Engineer: The target is a putative pterin-4-alpha-carbinolamine dehydratase from Frankiaceae, and the binder is a nanobody.

Target sequence: MPTRLDNSAVSTSLEALPGWIGDADRLRLEILVDGDESTAIVDEVMRAADAMDHHPVVEHGPGTTVFTVWTHSAGGVTELDLELARRISAILRSSGVTF

Starting nanobody: EVQLLESGGGEVQPGGSLRLSCAASGFTVSSGDMSWYRQAPGKQREWVSTISSDGSISYAESVKGRFTISRDNAKNTLYLQMSSLRAEDTAVYYCAAEREVLSPYRPRRPYPAFYWGQGTLVTVKP

Folding the sequences together gives this model.
């Protein structure tokens, strides 16, 4: 069972996660893509999430896509969320998306 | 491609009325929960009202009795009828849809996604 991180640990971990913001409750990343480009990126992200059995929440706005991650069973951010955020960032870099 | 486009905002006197519309494309407004949110200057976005796929309706306490959410399935449009408007109702109003998405690459593993429009400004004059 993954352990919920406190605000200090999350804040420190965010230093290694450019573009991500958040606290002990959740991590959030906004990217400036929508439409078919967003769909393709989200499909790739969800395949990586499948491999971890841990998935982000996705929001779509005009010109934007937002990923939010937390561990529901822990009530906040865990090491699983940090790993998922790292994988999402890697996918975005390989896709040429600025974030 | 899912899109939500709000309209109907504008300036109105206290006690006045406005009807906001949210034209949806890429999905059917009755297929999931549809909501209105608003964001006043300098404040966080707050929930206003939801109509569920089964027709169940709920409102934030601050608007109950003054606002009515509805949808027109033939026009694929969500509405917010606002009456007895007050200065504190001044905000950008956003339409939102929550949907479960099935990807062709993940056909048996749906995930929840939220879609937002760009918003429409409502100003209630002092």
């Amino acid at each position: 069972m993954p352990t919920r991180l406190d605000n200090s640990a999350v804040s420190t971990s965010l230093e290694a996660l450019p573009g991500w913001i958040g606290d002990a409750d959740r991590l959030r990343l906004e990217i400036l893509v929508d439409g078919d480009e967003s769909t393709a990126i989200v499909d790739e992200v969800m395949r990586a999430a499948d491999a971890m059995d841990h998935h982000p929440v996705v929001e779509h706005g005009p010109g934007t896509t937002v990923f939010t991650v937390w561990t529901h069973s822990a009530g906040g951010v865990t090491e699983l969320d940090l790993e998922l955020a790292r994988r999402i960032s890697a996918i975005l870099r390989s896709s040429g998306v600025t974030f | 491609e899912v899109q939500l486009l709000e309209s109907g905002g504008g300036e109105v006197q206290p006690g006045g009325s406005l009807r906001l519309s949210c034209a949806a494309s890429g999905f059917t407004v009755s297929s999931g929960d549809m909501s209105w949110y608003r964001q006043a200057p300098g404040k966080q976005r707050e929930w206003v009202s939801t109509i569920s796929s089964d027709g169940s309706i709920s409102y934030a306490e601050s608007v109950k009795g003054r606002f009515t959410i509805s949808r027109d399935n033939a026009k694929n449009t969500l509405y917010l009828q606002m009456s007895s408007l007050r200065a504190e109702d001044t905000a950008v109003y956003y339409c939102a849809a929550e949907r479960e998405v099935l990807s062709p690459y993940r056909p048996r593993r749906p995930y929840p996604a939220f879609y937002w429009g760009q918003g429409t400004l409502v100003t209630v004059k002092p």

Where is the site?

Analyst: It spans a target helix carrying V42, D43, M46, R47 and D50, and a strand from V57 to G61. The nanobody, numbered sequentially rather than by an antibody scheme, meets it mostly through CDR3. Every structure and binding effect here is computed, reflecting a prediction model's judgement of the interface rather than a measurement.

Engineer: What does F to I at position 114 in CDR3 do?

Analyst: This variant is predicted to bind more tightly and becomes the current lead. Both residues make backbone hydrogen bonds with target V58 and H60 and rest against E59, so the smaller, branched side chain may simply suit this strand pairing better. Binder Y105 also gains contact with target R47.

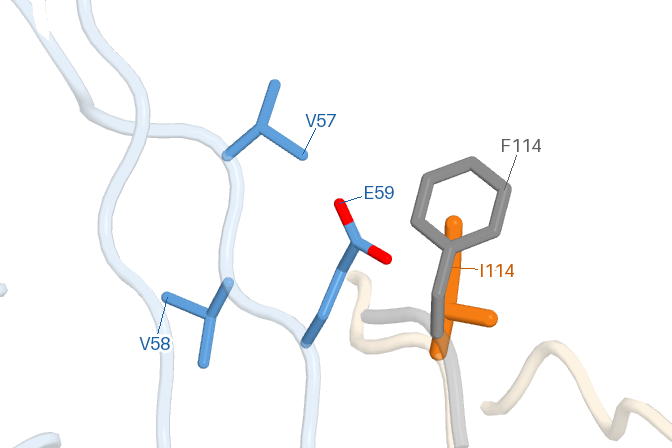
F to I at position 114, with the old side chain gray, the new one orange, and target V57, V58 and E59 blue. In every panel, a dashed line is a polar contact in that particular model; some don't hold up in repeat predictions, and the text doesn't count them.

Engineer: And Y to W at position 105 with R to K at position 109, both in CDR3?

Analyst: Predicted binding is about the same, so the lead stays. Lysine preserves the salt bridge to target D50, while tryptophan keeps contact with D43 but not R47.

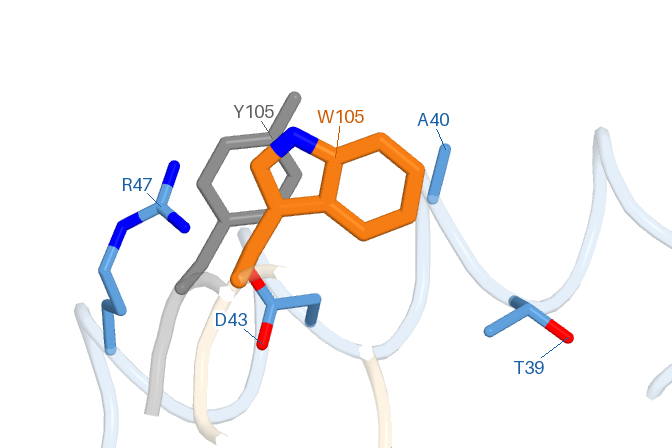
Y to W at position 105, with target T39, A40, D43 and R47.

Engineer: What about A to H at position 113 in the same loop?

Analyst: It is predicted to bind more weakly. Alanine only grazes target V58 and H60, whereas histidine presses on both and hydrogen-bonds to H60. However, binder S103, Y105 and R106 each lose a contact with the target helix, suggesting that the added bulk displaces the loop.

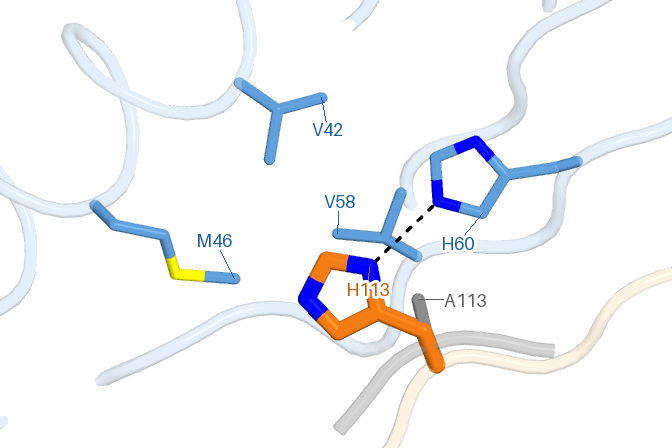
A to H at position 113, with target V42, M46, V58 and H60.

Engineer: Y to S at position 115, at the end of CDR3?

Analyst: The prediction is that it binds more weakly. The tyrosine lies against target H60, and serine is probably too short to replace that contact.

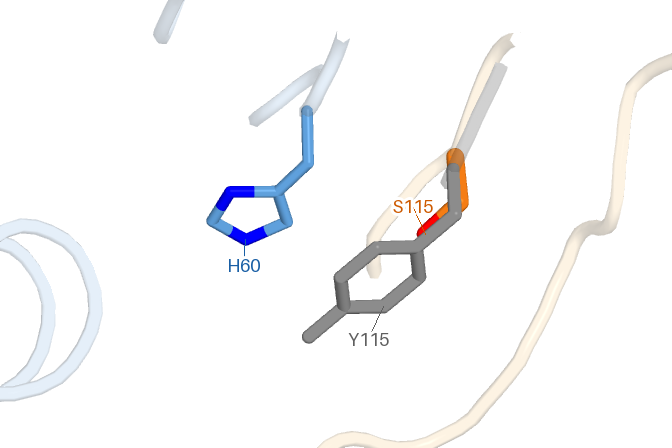
Y to S at position 115, beside target H60.

Engineer: How does A to T at position 113 fare?

Analyst: It is expected to bind more weakly. Threonine adds hydrogen bonds to target H60 and the V58 backbone. Binder R106 gains contact with target D43, while binder Y105 loses target R47. New hydrogen bonds apparently do not compensate for enlarging this residue.

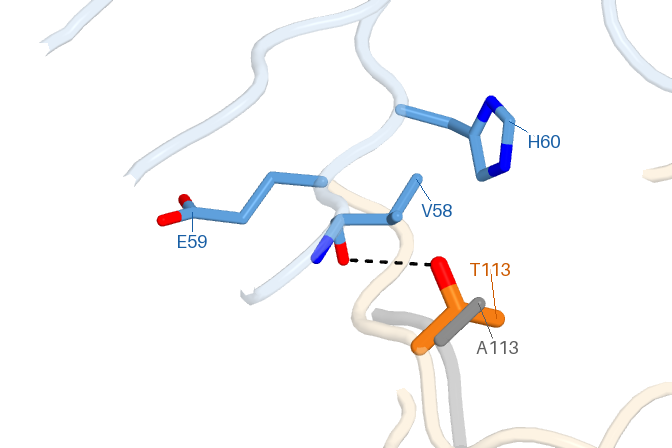
A to T at position 113, with target V58, E59 and H60.

Engineer: Within CDR3, what about S to N at position 103 with Y to I at position 105?

Analyst: That variant is predicted to bind more weakly. Asparagine retains the hydrogen bond to target D43, but isoleucine hardly reaches D43, where tyrosine covers both D43 and R47. Losing the ring is a plausible cause, though neither mutation is isolated.

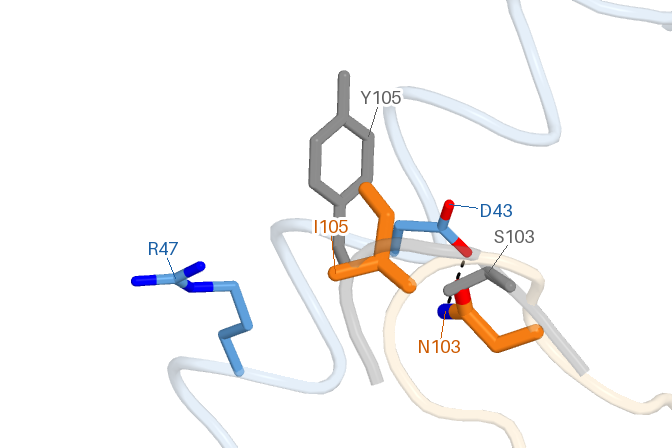
S to N at position 103 and Y to I at position 105, with target D43 and R47.

Engineer: And S to N at position 103 with Y to E at position 111, also in CDR3?

Analyst: It is predicted to bind far more weakly, and cannot be reliably placed on the target. In the lead, binder Y111 covers target V42 and M46. A carboxylate would probably suit that hydrophobic patch poorly, especially beside acidic D43, but both mutations may contribute.

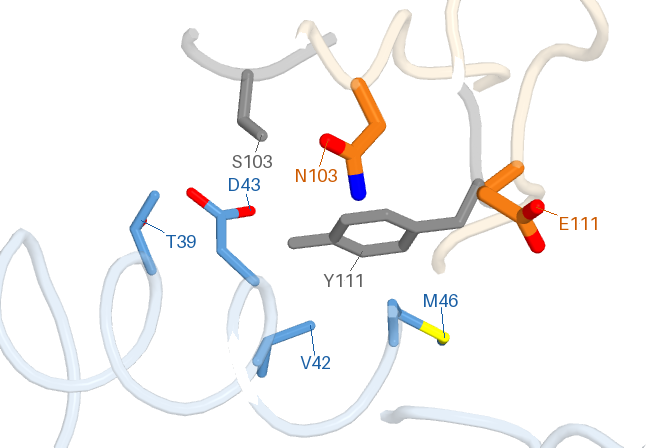
Y to E at position 111 and S to N at position 103, with target T39, V42, D43 and M46.

Engineer: R to M at CDR3 position 106 with I to N at position 114?

Analyst: This pair is also predicted to bind far more weakly, leaving no trustworthy arrangement to inspect. Methionine cannot form the arginine's salt bridge to target D50, and asparagine puts a polar group where isoleucine lies against target E59. Either could matter.

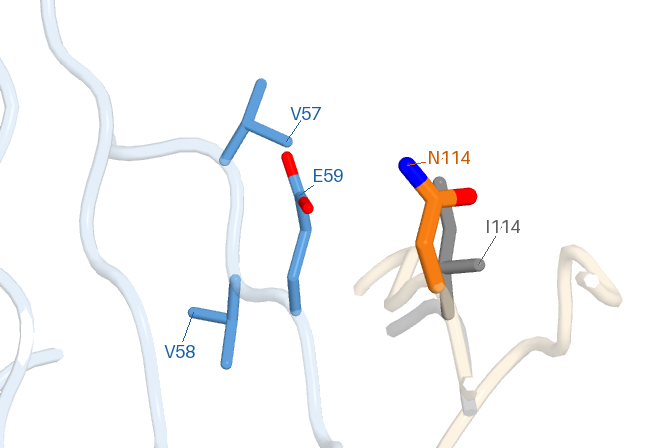
I to N at position 114, with target V57, V58 and E59.

Engineer: What does R to I at position 99 do?

Analyst: The variant is predicted to bind more tightly, so the current lead now carries I99 and I114. Neither arginine nor isoleucine at this CDR3 position touches the target consistently, so contacts do not explain the gain.

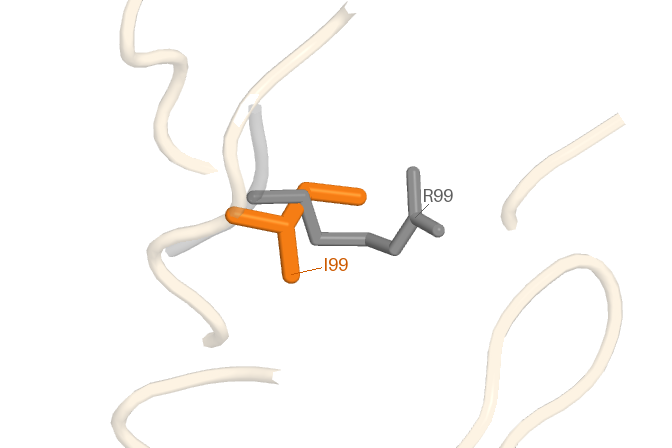
R to I at position 99, with no target residue near enough to draw.

Engineer: And its neighbour, E to L at position 100?

Analyst: Predicted binding is essentially unchanged, and the lead keeps E100. Neither side chain has a lasting contact with the target.

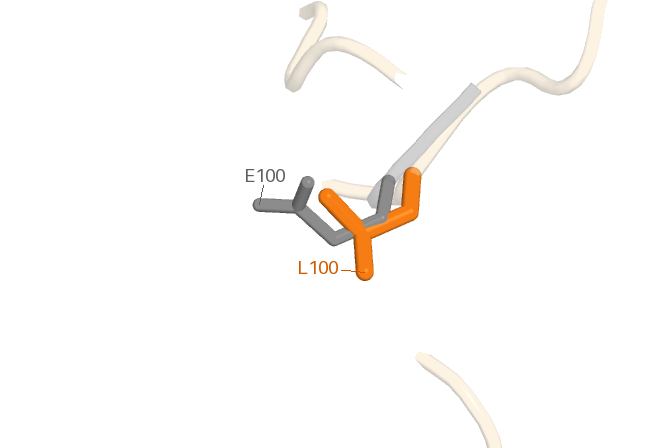
E to L at position 100, with no target residue near enough to draw.

Engineer: S to N at position 103 with A to W at position 113?

Analyst: That is predicted to bind far more weakly, and its placement is uncertain. Tryptophan probably crowds the space beside target V58 and H60, consistent with histidine and threonine there, although the asparagine's share is unknown.

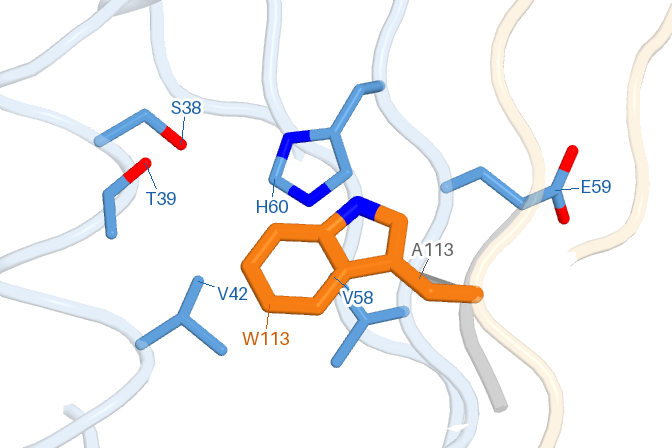
A to W at position 113, overlaid on the earlier design's pose, with target V42, V58, E59 and H60.

Engineer: What about S to N at position 103 with I to Q at position 114?

Analyst: Again the variant is expected to bind far more weakly, with no dependable model of the complex. In the lead, these positions hydrogen-bond to target D43 and the target strand respectively, so the pair may disturb both parts of the site.

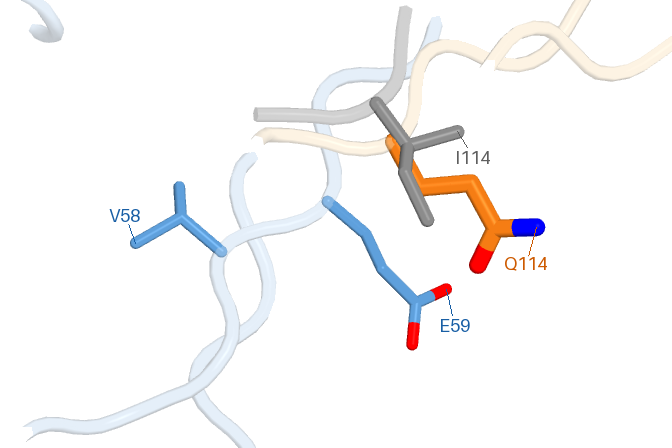
I to Q at position 114, with target V58 and E59.

Engineer: What happens with I to F at position 114, restoring the original residue?

Analyst: It is predicted to bind more weakly than the current lead. The backbone bonds remain and the ring additionally touches target V57, yet isoleucine is again preferred. More contact need not mean a better fit.

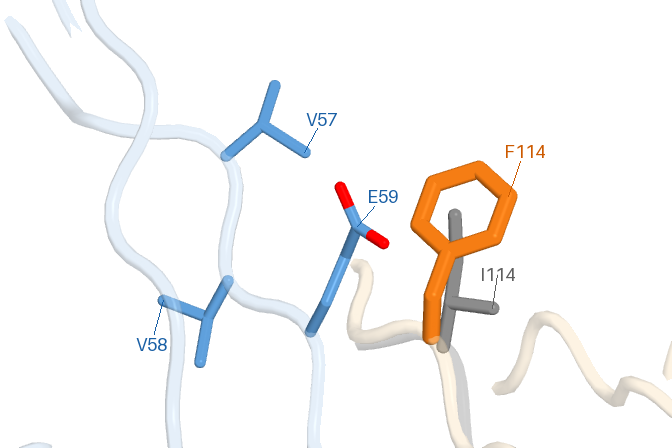
I to F at position 114, with target V57, V58 and E59.

Engineer: Y to F at position 111?

Analyst: With phenylalanine, the nanobody is predicted to bind more weakly. Both rings cover target V42 and M46, so the hydroxyl seems to matter, though these contacts do not show why.

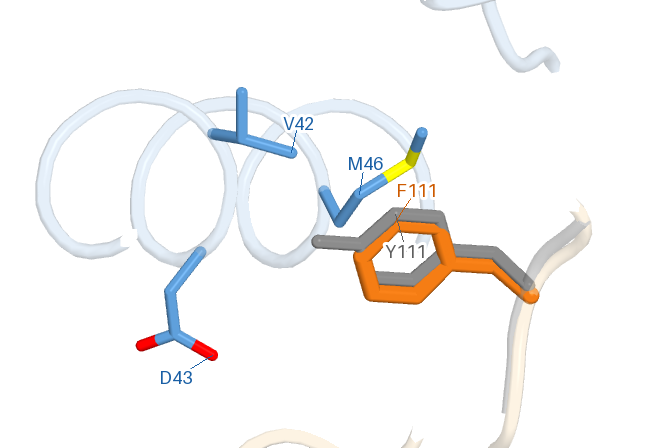
Y to F at position 111, with target V42, D43 and M46.

Engineer: And I to Y at position 114?

Analyst: This one is predicted to bind more weakly. Like phenylalanine, tyrosine keeps the backbone bonds and reaches target V57, and binder R106 also gains contact with target D43. Isoleucine's branching, which favors an extended backbone, may be worth more here than a ring.

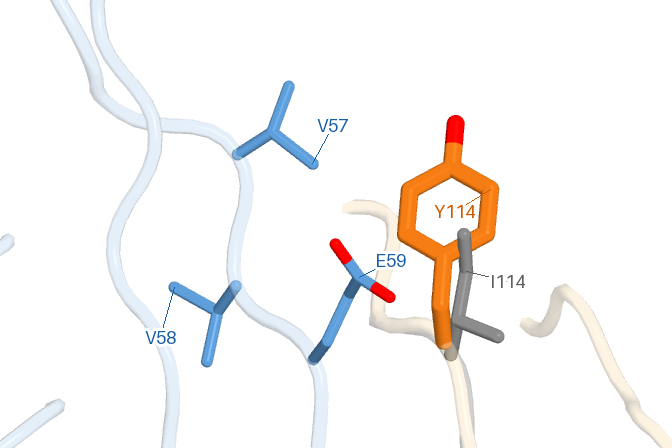
I to Y at position 114, with target V57, V58 and E59.

Engineer: What about S to P at position 103 with P to S at position 104?

Analyst: The swap is predicted to bind more tightly and joins the current lead. Binder position 103 gives up its hydrogen bond to target D43, but position 104, previously without steady contact, now bonds to D43 through both backbone and side chain. Binder Y111 also hydrogen-bonds to that aspartate. Binder Y105 gains contact with target M46 and a hydrogen bond to D50, while binder R106 loses its M46 contact and D50 salt bridge. Moving the proline probably reseats the loop on the helix, though neither mutation can take the credit alone.

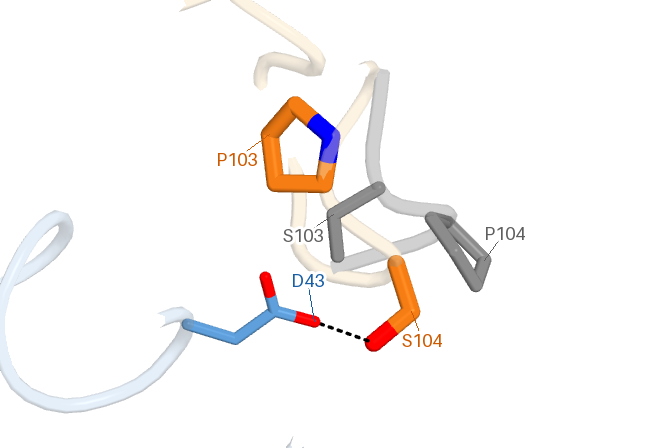
S to P at position 103 and P to S at position 104, beside target D43.

Engineer: And I to N at position 114 by itself?

Analyst: It is predicted to bind more weakly, so isoleucine stays. Asparagine keeps the strand pairing and the contact with target E59, and adds a hydrogen bond to the V58 backbone. That bond may not repay the cost of taking a polar side chain out of water.

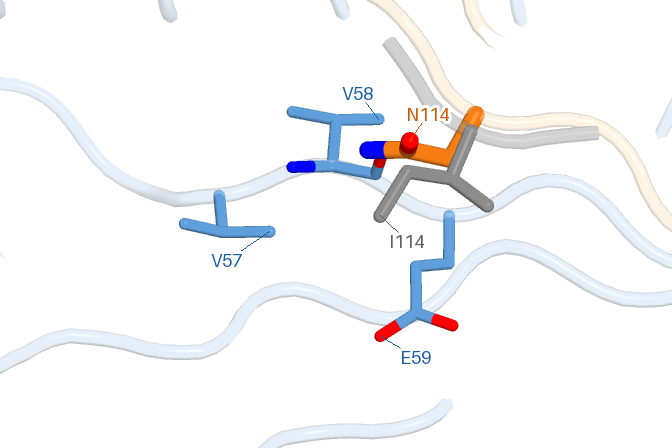
I to N at position 114, with target V57, V58 and E59.

Engineer: Which design comes out best overall?

Analyst: The one carrying I99, P103, S104 and I114. It is predicted to bind far more tightly than the starting nanobody, with a confidently modelled interface.

Its sequence: EVQLLESGGGEVQPGGSLRLSCAASGFTVSSGDMSWYRQAPGKQREWVSTISSDGSISYAESVKGRFTISRDNAKNTLYLQMSSLRAEDTAVYYCAAEIEVLPSYRPRRPYPAIYWGQGTLVTVKP

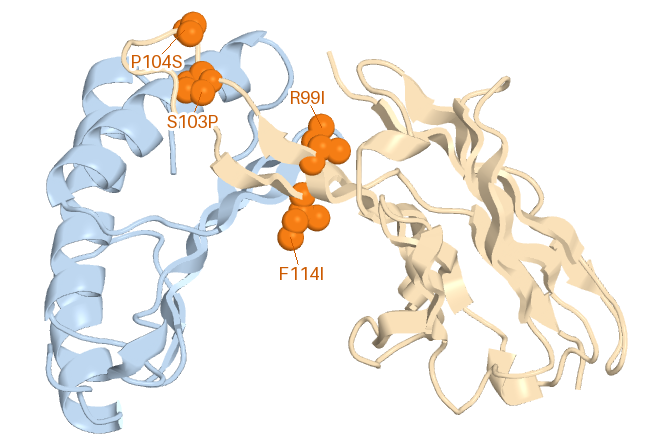
The final complex, with the target pale blue, the binder pale orange and side chains that differ from the start as orange spheres.

Engineer: So what does this target want from a binder?

Analyst: Along the target strand, the predictions favor backbone pairing with V58 and H60 from a branched, nonpolar isoleucine at binder position 114. Beside it, binder Y115 lays a ring against target H60, and framework W116 hydrogen-bonds to target E59 and the H60 backbone.

On the helix, they favor tyrosines at binder positions 105 and 111, whose rings together cover target V42, M46 and R47 while they hydrogen-bond to D50 and D43. Binder P103 with S104 supplies further bonds to that same D43. Isoleucine is also preferred over arginine at position 99, without steady target contact.

They argue against enlarging binder A113, putting aromatic or amide side chains at 114, shrinking Y115 to serine, or removing the hydroxyl of Y111. Every variant with N103 also fares worse, though that mutation never appears alone.